Reshaping a nanobody against a bacterial helix-turn-helix protein

The target, a bacterial HTH cro/C1-type domain-containing protein: MENLKYNKIKVALAERDLSNKWLANKLGKTEMTVSRWVSNKCQPTIETLYKIAFVLEMEAKDLLSPIETLSNNKY

The starting nanobody: QVQLQQSGGGLVQAGGSLRLSCAASGRTSRIRIVGWFRQAPGKEREFVGGILLEFDFTTYADSVRGRFTISRDDAKATVYLQMNSLKPEDTAVYYCATADDSSINPSQSALTIWGQGTQVTVSS

Computed backbone of the complex, before any changes:
């Protein structure tokens, strides 16, 4: 089963020209952990999602994929 | 209905320390973040650091990381910026800022409530 893209962290980083390493350093996490979030292999905790949004200067809700997008990805 | 009153600042020699205060008054229950910014003469205002209050989580601009620390005193509704190992390039007017709309976006454009500014001058 393909990974559903629940979060938009990859897009948010790409839009800002920021690396996984940059985010890992800001949060005190490993690049492996961030890579897994970015690829949607796992999700950050809700608390960590708020911290990600804070360092990216955006709202946490905007890091979540709309339910319509998730539904459209399932044929 | 939220106001920010800044205090601290002044003149200090390079290598010295200062602590800035940012006291909130009014309806503070919707404040989620406090950001610190600075503006040197002839330069754009720049982000220094911020605190996400609910999680006691801080972040800093690379130029000040390791030297500046944000802390808070909830009983006084006050956030502090502890500035250590000050350099002449830290000379600027420092501002604290927030929004009273429960936003956690610390960008300069998202913050609507600003302190009056505090001059910090670091002599060599």
């Amino acid at each position: 089963m393909e990974n559903l893209k629940y979060n938009k962290i990859k897009v948010a980083l790409a839009e800002r020209d920021l690396s996984n390493k940059w985010l890992a350093n800001k949060l005190g996490k490993t690049e492996m952990t961030v890579s897994r979030w970015v690829s949607n292999k796992c999700q950050p905790t809700i608390e960590t999602l708020y911290k990600i949004a804070f360092v990216l200067e955006m709202e946490a809700k905007d890091l979540l994929s709309p339910i319509e997008t998730l539904s459209n990805n399932k044929y | 209905q939220v106001q920010l009153q800044q205090s601290g600042g002044g003149l200090v020699q390079a290598g010295g320390s200062l602590r800035l205060s940012c006291a909130a008054s009014g309806r503070t229950s919707r404040i989620r973040i406090v950001g610190w910014f600075r503006q040197a003469p002839g330069k754009e205002r720049e982000f220094v650091g911020g605190i996400l209050l609910e999680f006691d989580f801080t972040t800093y601009a690379d130029s000040v990381r390791g030297r500046f620390t944000i802390s808070r005193d909830d009983a006084k509704a006050t956030v502090y910026l502890q500035m250590n190992s000050l350099k002449p390039e830290d000379t600027a007017v420092y501002y604290c800022a927030t929004a009273d709309d429960s936003s956690i976006n610390p960008s300069q454009s998202a913050l609507t409530i600003w302190g009056q500014g505090t001059q910090v001058t670091v002599s060599s």

The site centred on a target helix carrying Glu47, Tyr50, Lys51, Phe54 and Val55, flanked by Lys26 on another helix and a loop of Glu57, Met58 and Glu59. The nanobody's CDR1 and CDR2 loops lay against the central helix, CDR3 ran along the target loop, and the framework reached Lys26. Residues are numbered sequentially along each chain, without an antibody scheme.

All structures and effects here were computed, by predicting each complex and comparing interfaces, and none was measured. Each design made replacements in the template, meaning the best nanobody so far, and was judged against it.

The first design changed serine 107 to alanine in CDR3 and was predicted to be harmless. Both side chains rested against the target's Glu57, suggesting that the serine hydroxyl added little. The template stayed as it was.

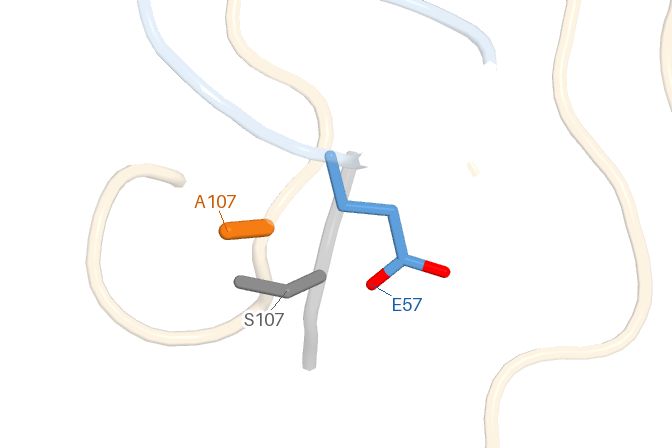
Serine 107 to alanine beside Glu57, with the old side chain in gray, the new one in orange and the target in blue. The close-ups each come from a single predicted structure, whose polar contacts are dashed; some don't hold up in repeat predictions, and the text doesn't count them.

Serine 103 to arginine, also in CDR3, came out neutral and was not kept. Serine had hydrogen bonded to the target's Glu59, whereas arginine only grazed it. Opposite charges did not guarantee a salt bridge.

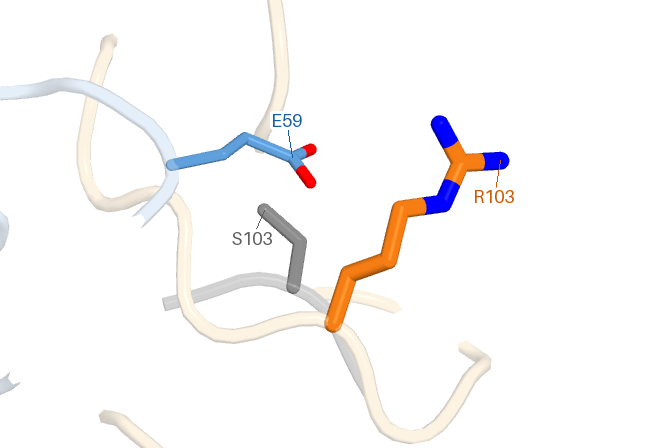
Serine 103 to arginine near the target's Glu59.

Changing glycine 50 to methionine in CDR2 was predicted to be harmful. Glycine sat just within reach of the target's Phe54, and with methionine the nanobody could not be placed reliably. There may have been too little room for a side chain.

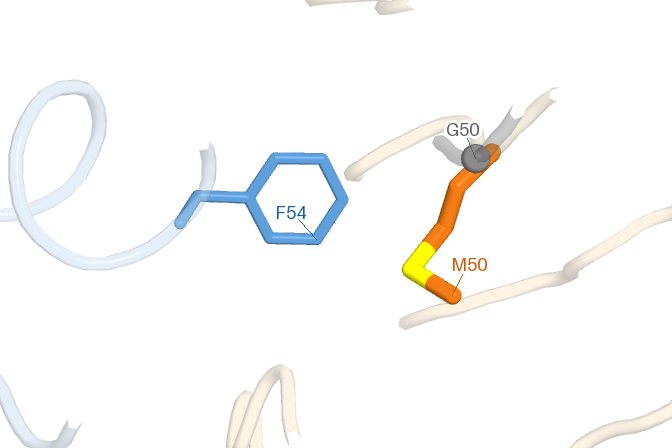
Glycine 50 to methionine near the target's Phe54.

Glutamate 54 to alanine, in the nanobody's CDR2, was predicted to be helpful and became the template. Neither residue touched the target consistently, so the contacts did not explain the gain. Removing a negative charge may have suited a site rich in glutamates.

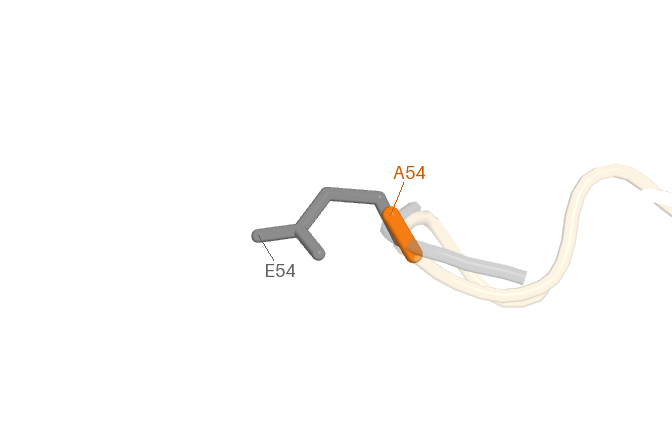
Glutamate 54 to alanine, with no target residue close enough to show.

Next came proline 106 to isoleucine in CDR3, a helpful replacement in the prediction. Like proline, isoleucine lay against the target's Phe54 and Glu57. Its neighbours shifted, however: Ile104 now leaned on the target's Glu59, and Asn105 traded its packing against Glu57 for a backbone hydrogen bond to Glu59. Removing proline's ring may have let the loop settle while keeping a hydrophobic group on Phe54. This became the template.

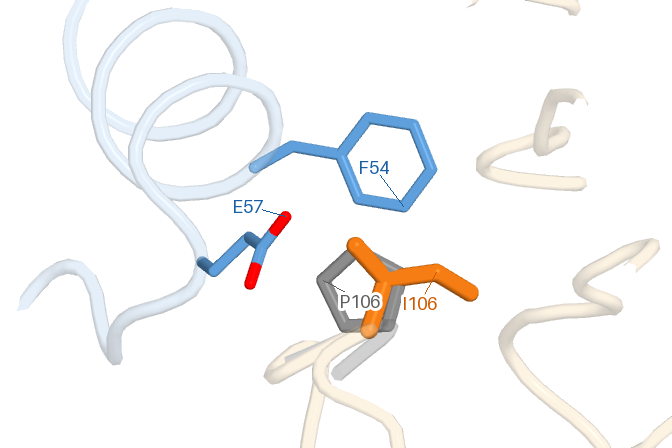
Proline 106 to isoleucine beside the target's Phe54 and Glu57.

On this template, serine 107 to alanine was predicted to be harmless. The contact with the target's Glu57 survived the swap, and serine stayed.

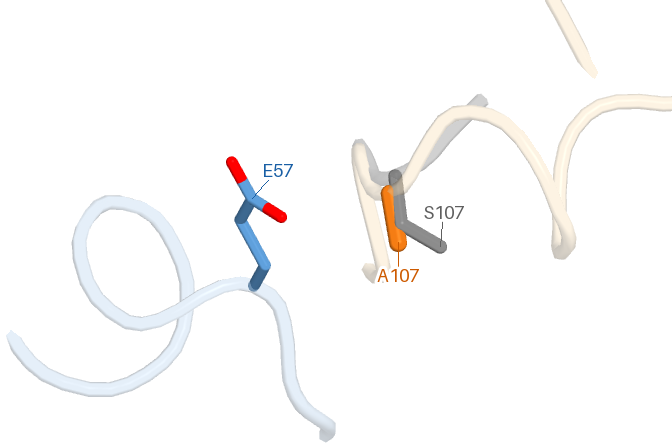
Serine 107 to alanine next to the target's Glu57.

One design combined isoleucine 33 to tyrosine in CDR1, leucine 52 to phenylalanine and serine 103 to glutamine, and was predicted to be very harmful. Ile33 and Leu52 had both pressed on the target's Phe54, and Ser103 had bonded to its Glu59. Now no dependable arrangement emerged. Added rings may have crowded Phe54, though no single replacement could be blamed.

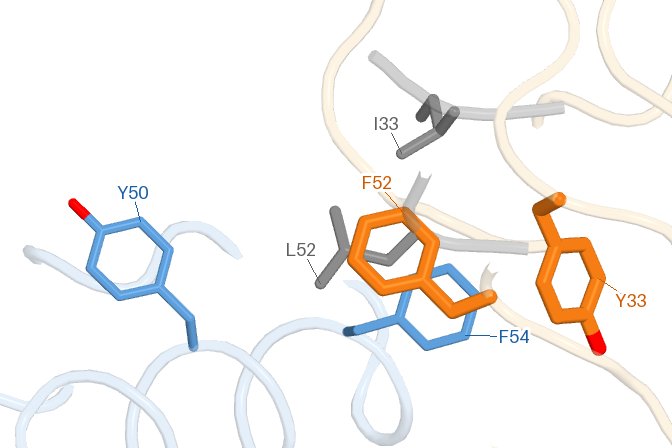
Leucine 52 to phenylalanine and isoleucine 33 to tyrosine, with the target's Tyr50 and Phe54.

Isoleucine 104 to proline, asparagine 105 to threonine and isoleucine 106 to valine were together strongly harmful in the prediction. Valine still met the target's Phe54 and Glu57, but positions 104 and 105 lost their backbone hydrogen bonds to its Glu59, and Ser103 lost its bond too. Packing from position 104 onto the target's Tyr50 also vanished. Proline has no backbone NH to donate, which may have contributed.

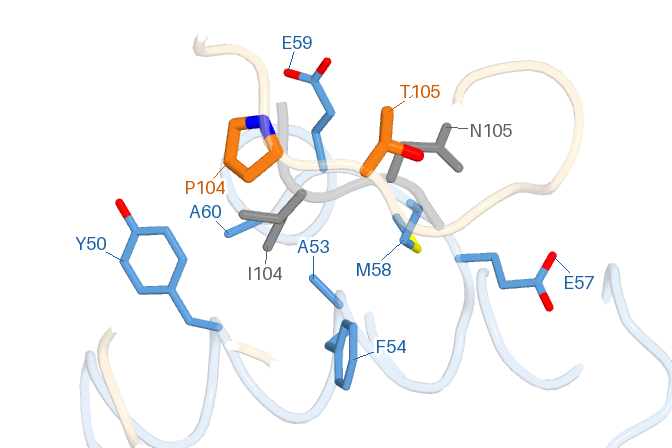
Isoleucine 104 to proline and asparagine 105 to threonine, with the target's Tyr50, Phe54 and Glu57 to Ala60.

The prediction for threonine 59 to glutamate, serine 103 to lysine and isoleucine 104 to valine was very harmful. The nanobody's Thr59 had covered the target's Phe54 and Val55, while the other two had held Glu59. The complex became too uncertain to read. A charge against that hydrophobic patch was one plausible cause, but it was not tested alone.

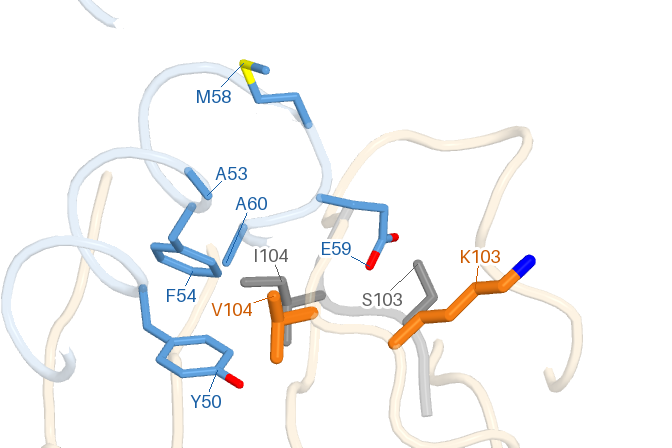
Isoleucine 104 to valine and serine 103 to lysine, with target residues including Tyr50 and Glu59.

Arginine 32 to lysine, isoleucine 51 to phenylalanine and phenylalanine 55 to leucine were jointly predicted to be helpful. Position 32 had no lasting target contact in either form, and position 51 only skimmed the target's Phe54. Leu55 kept the packing against the target's Glu47 and Lys51 but gave up Tyr50. These contacts offered no clear reason for the gain, and all three replacements entered the template together.

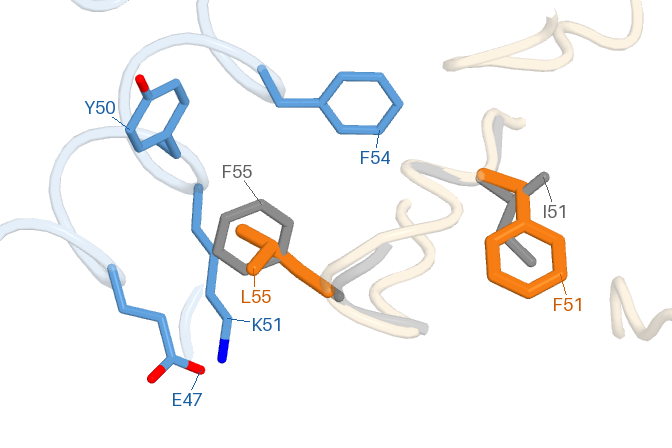
Phenylalanine 55 to leucine and isoleucine 51 to phenylalanine, with the target's Glu47, Tyr50, Lys51 and Phe54.

In this setting, serine 107 to alanine came out harmless and was not adopted. Alanine still touched the target's Glu57, although the nanobody's Ile104 slipped off Tyr50.

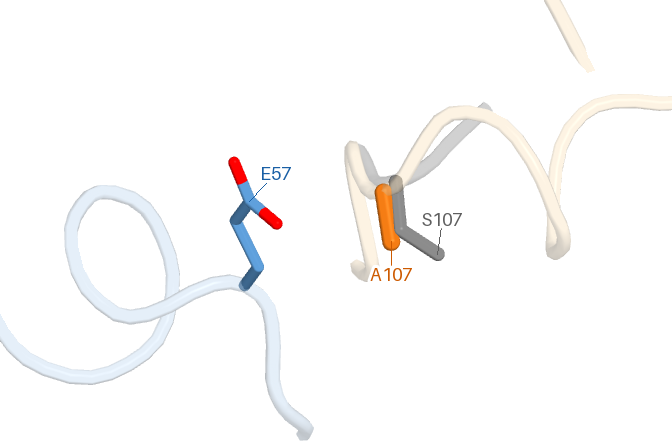
Serine 107 to alanine alongside the target's Glu57.

Leucine 52 to tryptophan was predicted to be severely harmful. The large CDR2 ring reached beyond the target's Phe54 to Tyr50 and Lys51, and the nanobody's Asp62 gained a hydrogen bond to the target's Trp22. Meanwhile Ile104 and Asn105 lost their backbone bonds to Glu59, though Asn105 formed a different bond to it. The extra bulk seemed to buy new contacts by displacing CDR3.

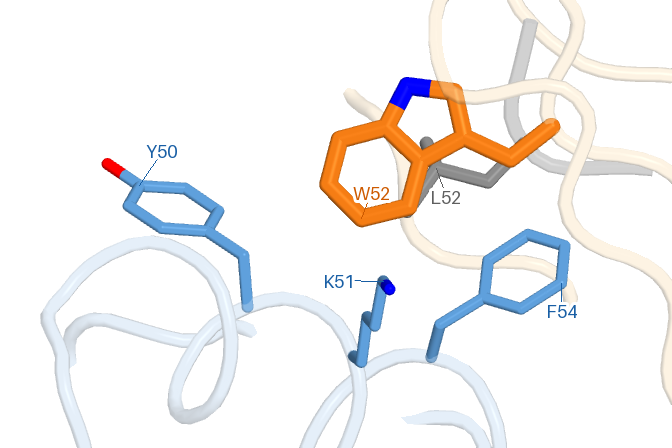
Leucine 52 to tryptophan against the target's Tyr50, Lys51 and Phe54.

Leucine 55 to phenylalanine, aspartate 101 to serine and leucine 111 to methionine made a design predicted to be harmless, and the template was unchanged. Phe55 kept the target's Glu47 and exchanged Lys51 for Tyr50, which Ile104 no longer touched. The two CDR3 positions had no regular target contact before or after. Position 55 appeared to accept either hydrophobic residue.

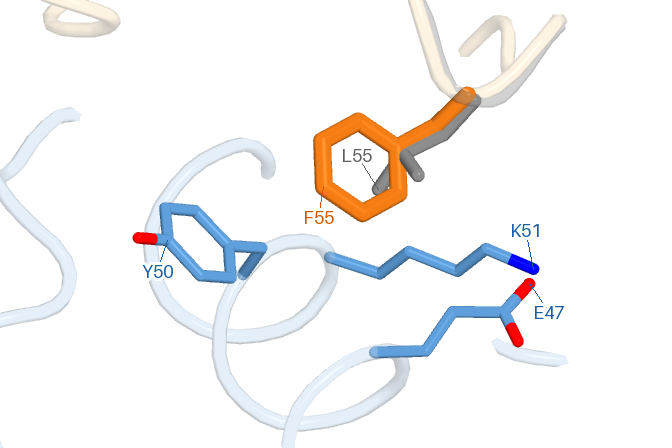
Leucine 55 to phenylalanine beside the target's Glu47, Tyr50 and Lys51.

For glycine 50 to isoleucine, the predicted effect was very harmful. With a branched side chain at this spot near the target's Phe54, no trustworthy complex formed.

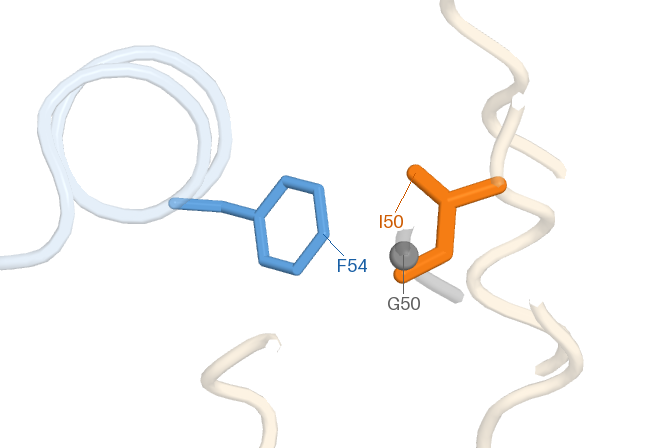
Glycine 50 to isoleucine near the target's Phe54.

Glycine 50 to alanine was predicted to be strongly harmful. A single methyl group near the target's Phe54 left the nanobody's placement uncertain, suggesting either very tight space or a backbone shape that needed glycine.

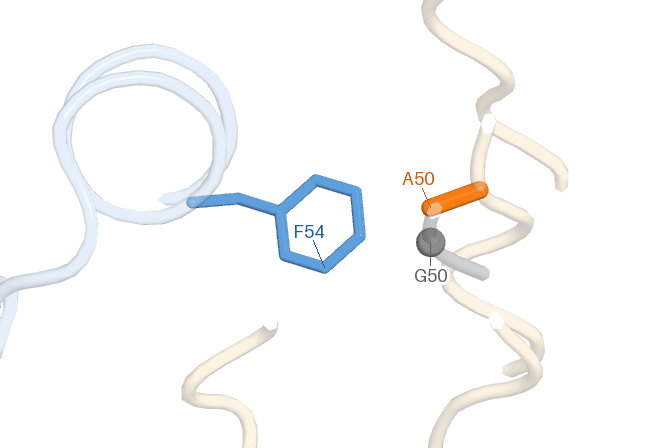
Glycine 50 to alanine near the target's Phe54.

Glycine 50 to lysine, phenylalanine 51 to tyrosine and isoleucine 106 to glutamate together came out very harmful. Lys50 lay against the target's Phe54, hydrogen bonded to its backbone and formed a salt bridge with Glu57, while position 51 remained marginal. But Glu106 hardly reached Phe54 or Glu57, the nanobody's Thr59 left Phe54, and Ile104 let go of Glu59. The new polar contacts apparently did not repay these losses.

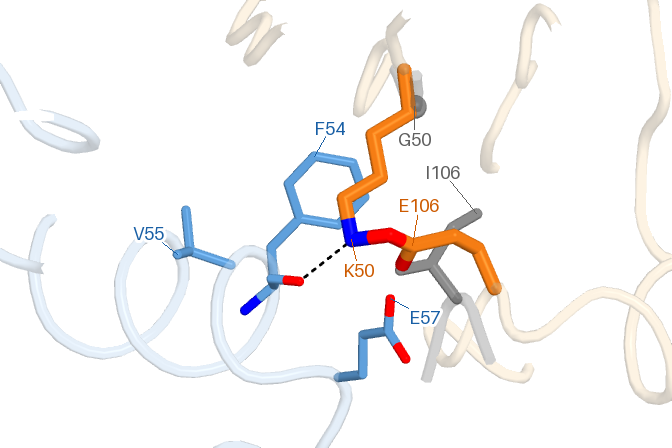
Isoleucine 106 to glutamate and glycine 50 to lysine, with the target's Phe54, Val55 and Glu57.

Asparagine 105 to aspartate was predicted to be harmful. Aspartate kept the backbone hydrogen bond to the target's Glu59 and packed against Met58, but it put a negative charge close to that glutamate. Repulsion was the likely cost.

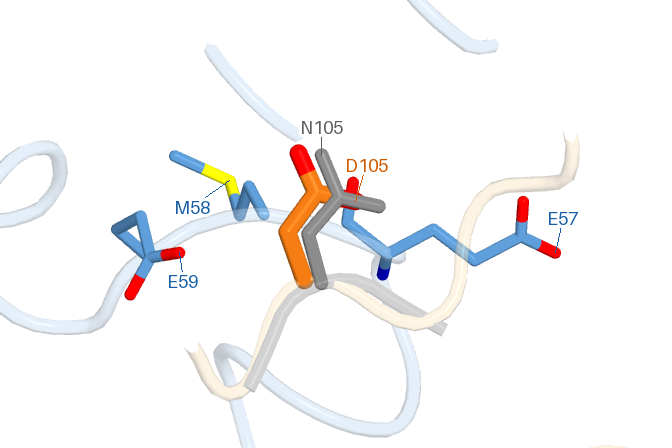
Asparagine 105 to aspartate beside the target's Glu57, Met58 and Glu59.

Glycine 50 to methionine, made in the current template, was very harmful in the prediction. Glycine's faint touch on the target's Phe54 gave way to an unsettled complex, consistent with a need for glycine here.

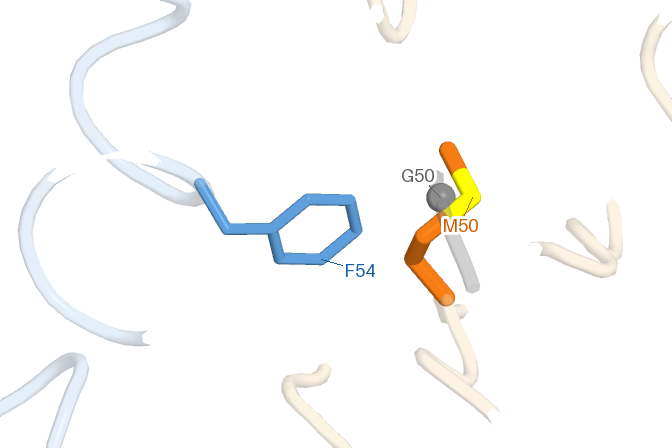
Glycine 50 to methionine close to the target's Phe54.

The best design overall carried arginine 32 to lysine, isoleucine 51 to phenylalanine, glutamate 54 to alanine, phenylalanine 55 to leucine and proline 106 to isoleucine. It was predicted to be far better than the start, with moderate confidence in its interface.

Its sequence: QVQLQQSGGGLVQAGGSLRLSCAASGRTSRIKIVGWFRQAPGKEREFVGGFLLALDFTTYADSVRGRFTISRDDAKATVYLQMNSLKPEDTAVYYCATADDSSINISQSALTIWGQGTQVTVSS

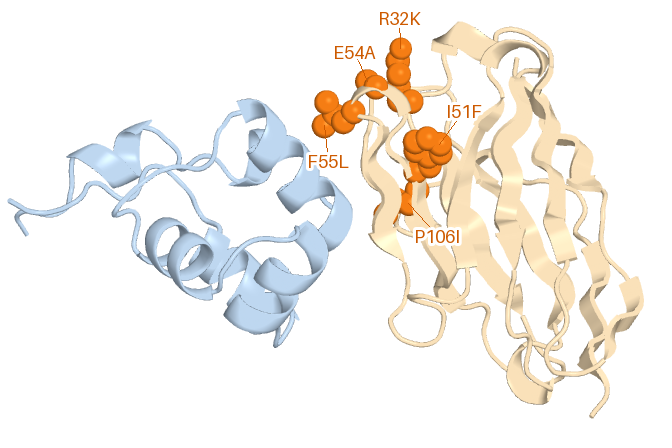
The whole final complex, with the target in pale blue, the nanobody in pale orange and the replaced side chains as orange spheres.

The predictions favored a close, largely hydrophobic collar around the target's Phe54, made from the nanobody's Ile33, Leu52, Phe57, Thr59 and Ile106. Leucine or phenylalanine at position 55 covered the target's Glu47 end of the helix. Along the target's Glu59, they favored backbone hydrogen bonds from Ile104 and an uncharged Asn105, with Ser103 adding a bond that seemed less essential. Serine or alanine served at 107, and alanine was preferred to glutamate at nanobody position 54. In the framework, Tyr60 and Asp62 held the target's Lys26 and Arg65 bonded to the backbone of its Asn25, though none of these was varied.

The predictions argued against anything but glycine at nanobody position 50, bulky rings at 52, a negative charge at 105, and changes that pulled the CDR3 backbone away from the target's Glu59.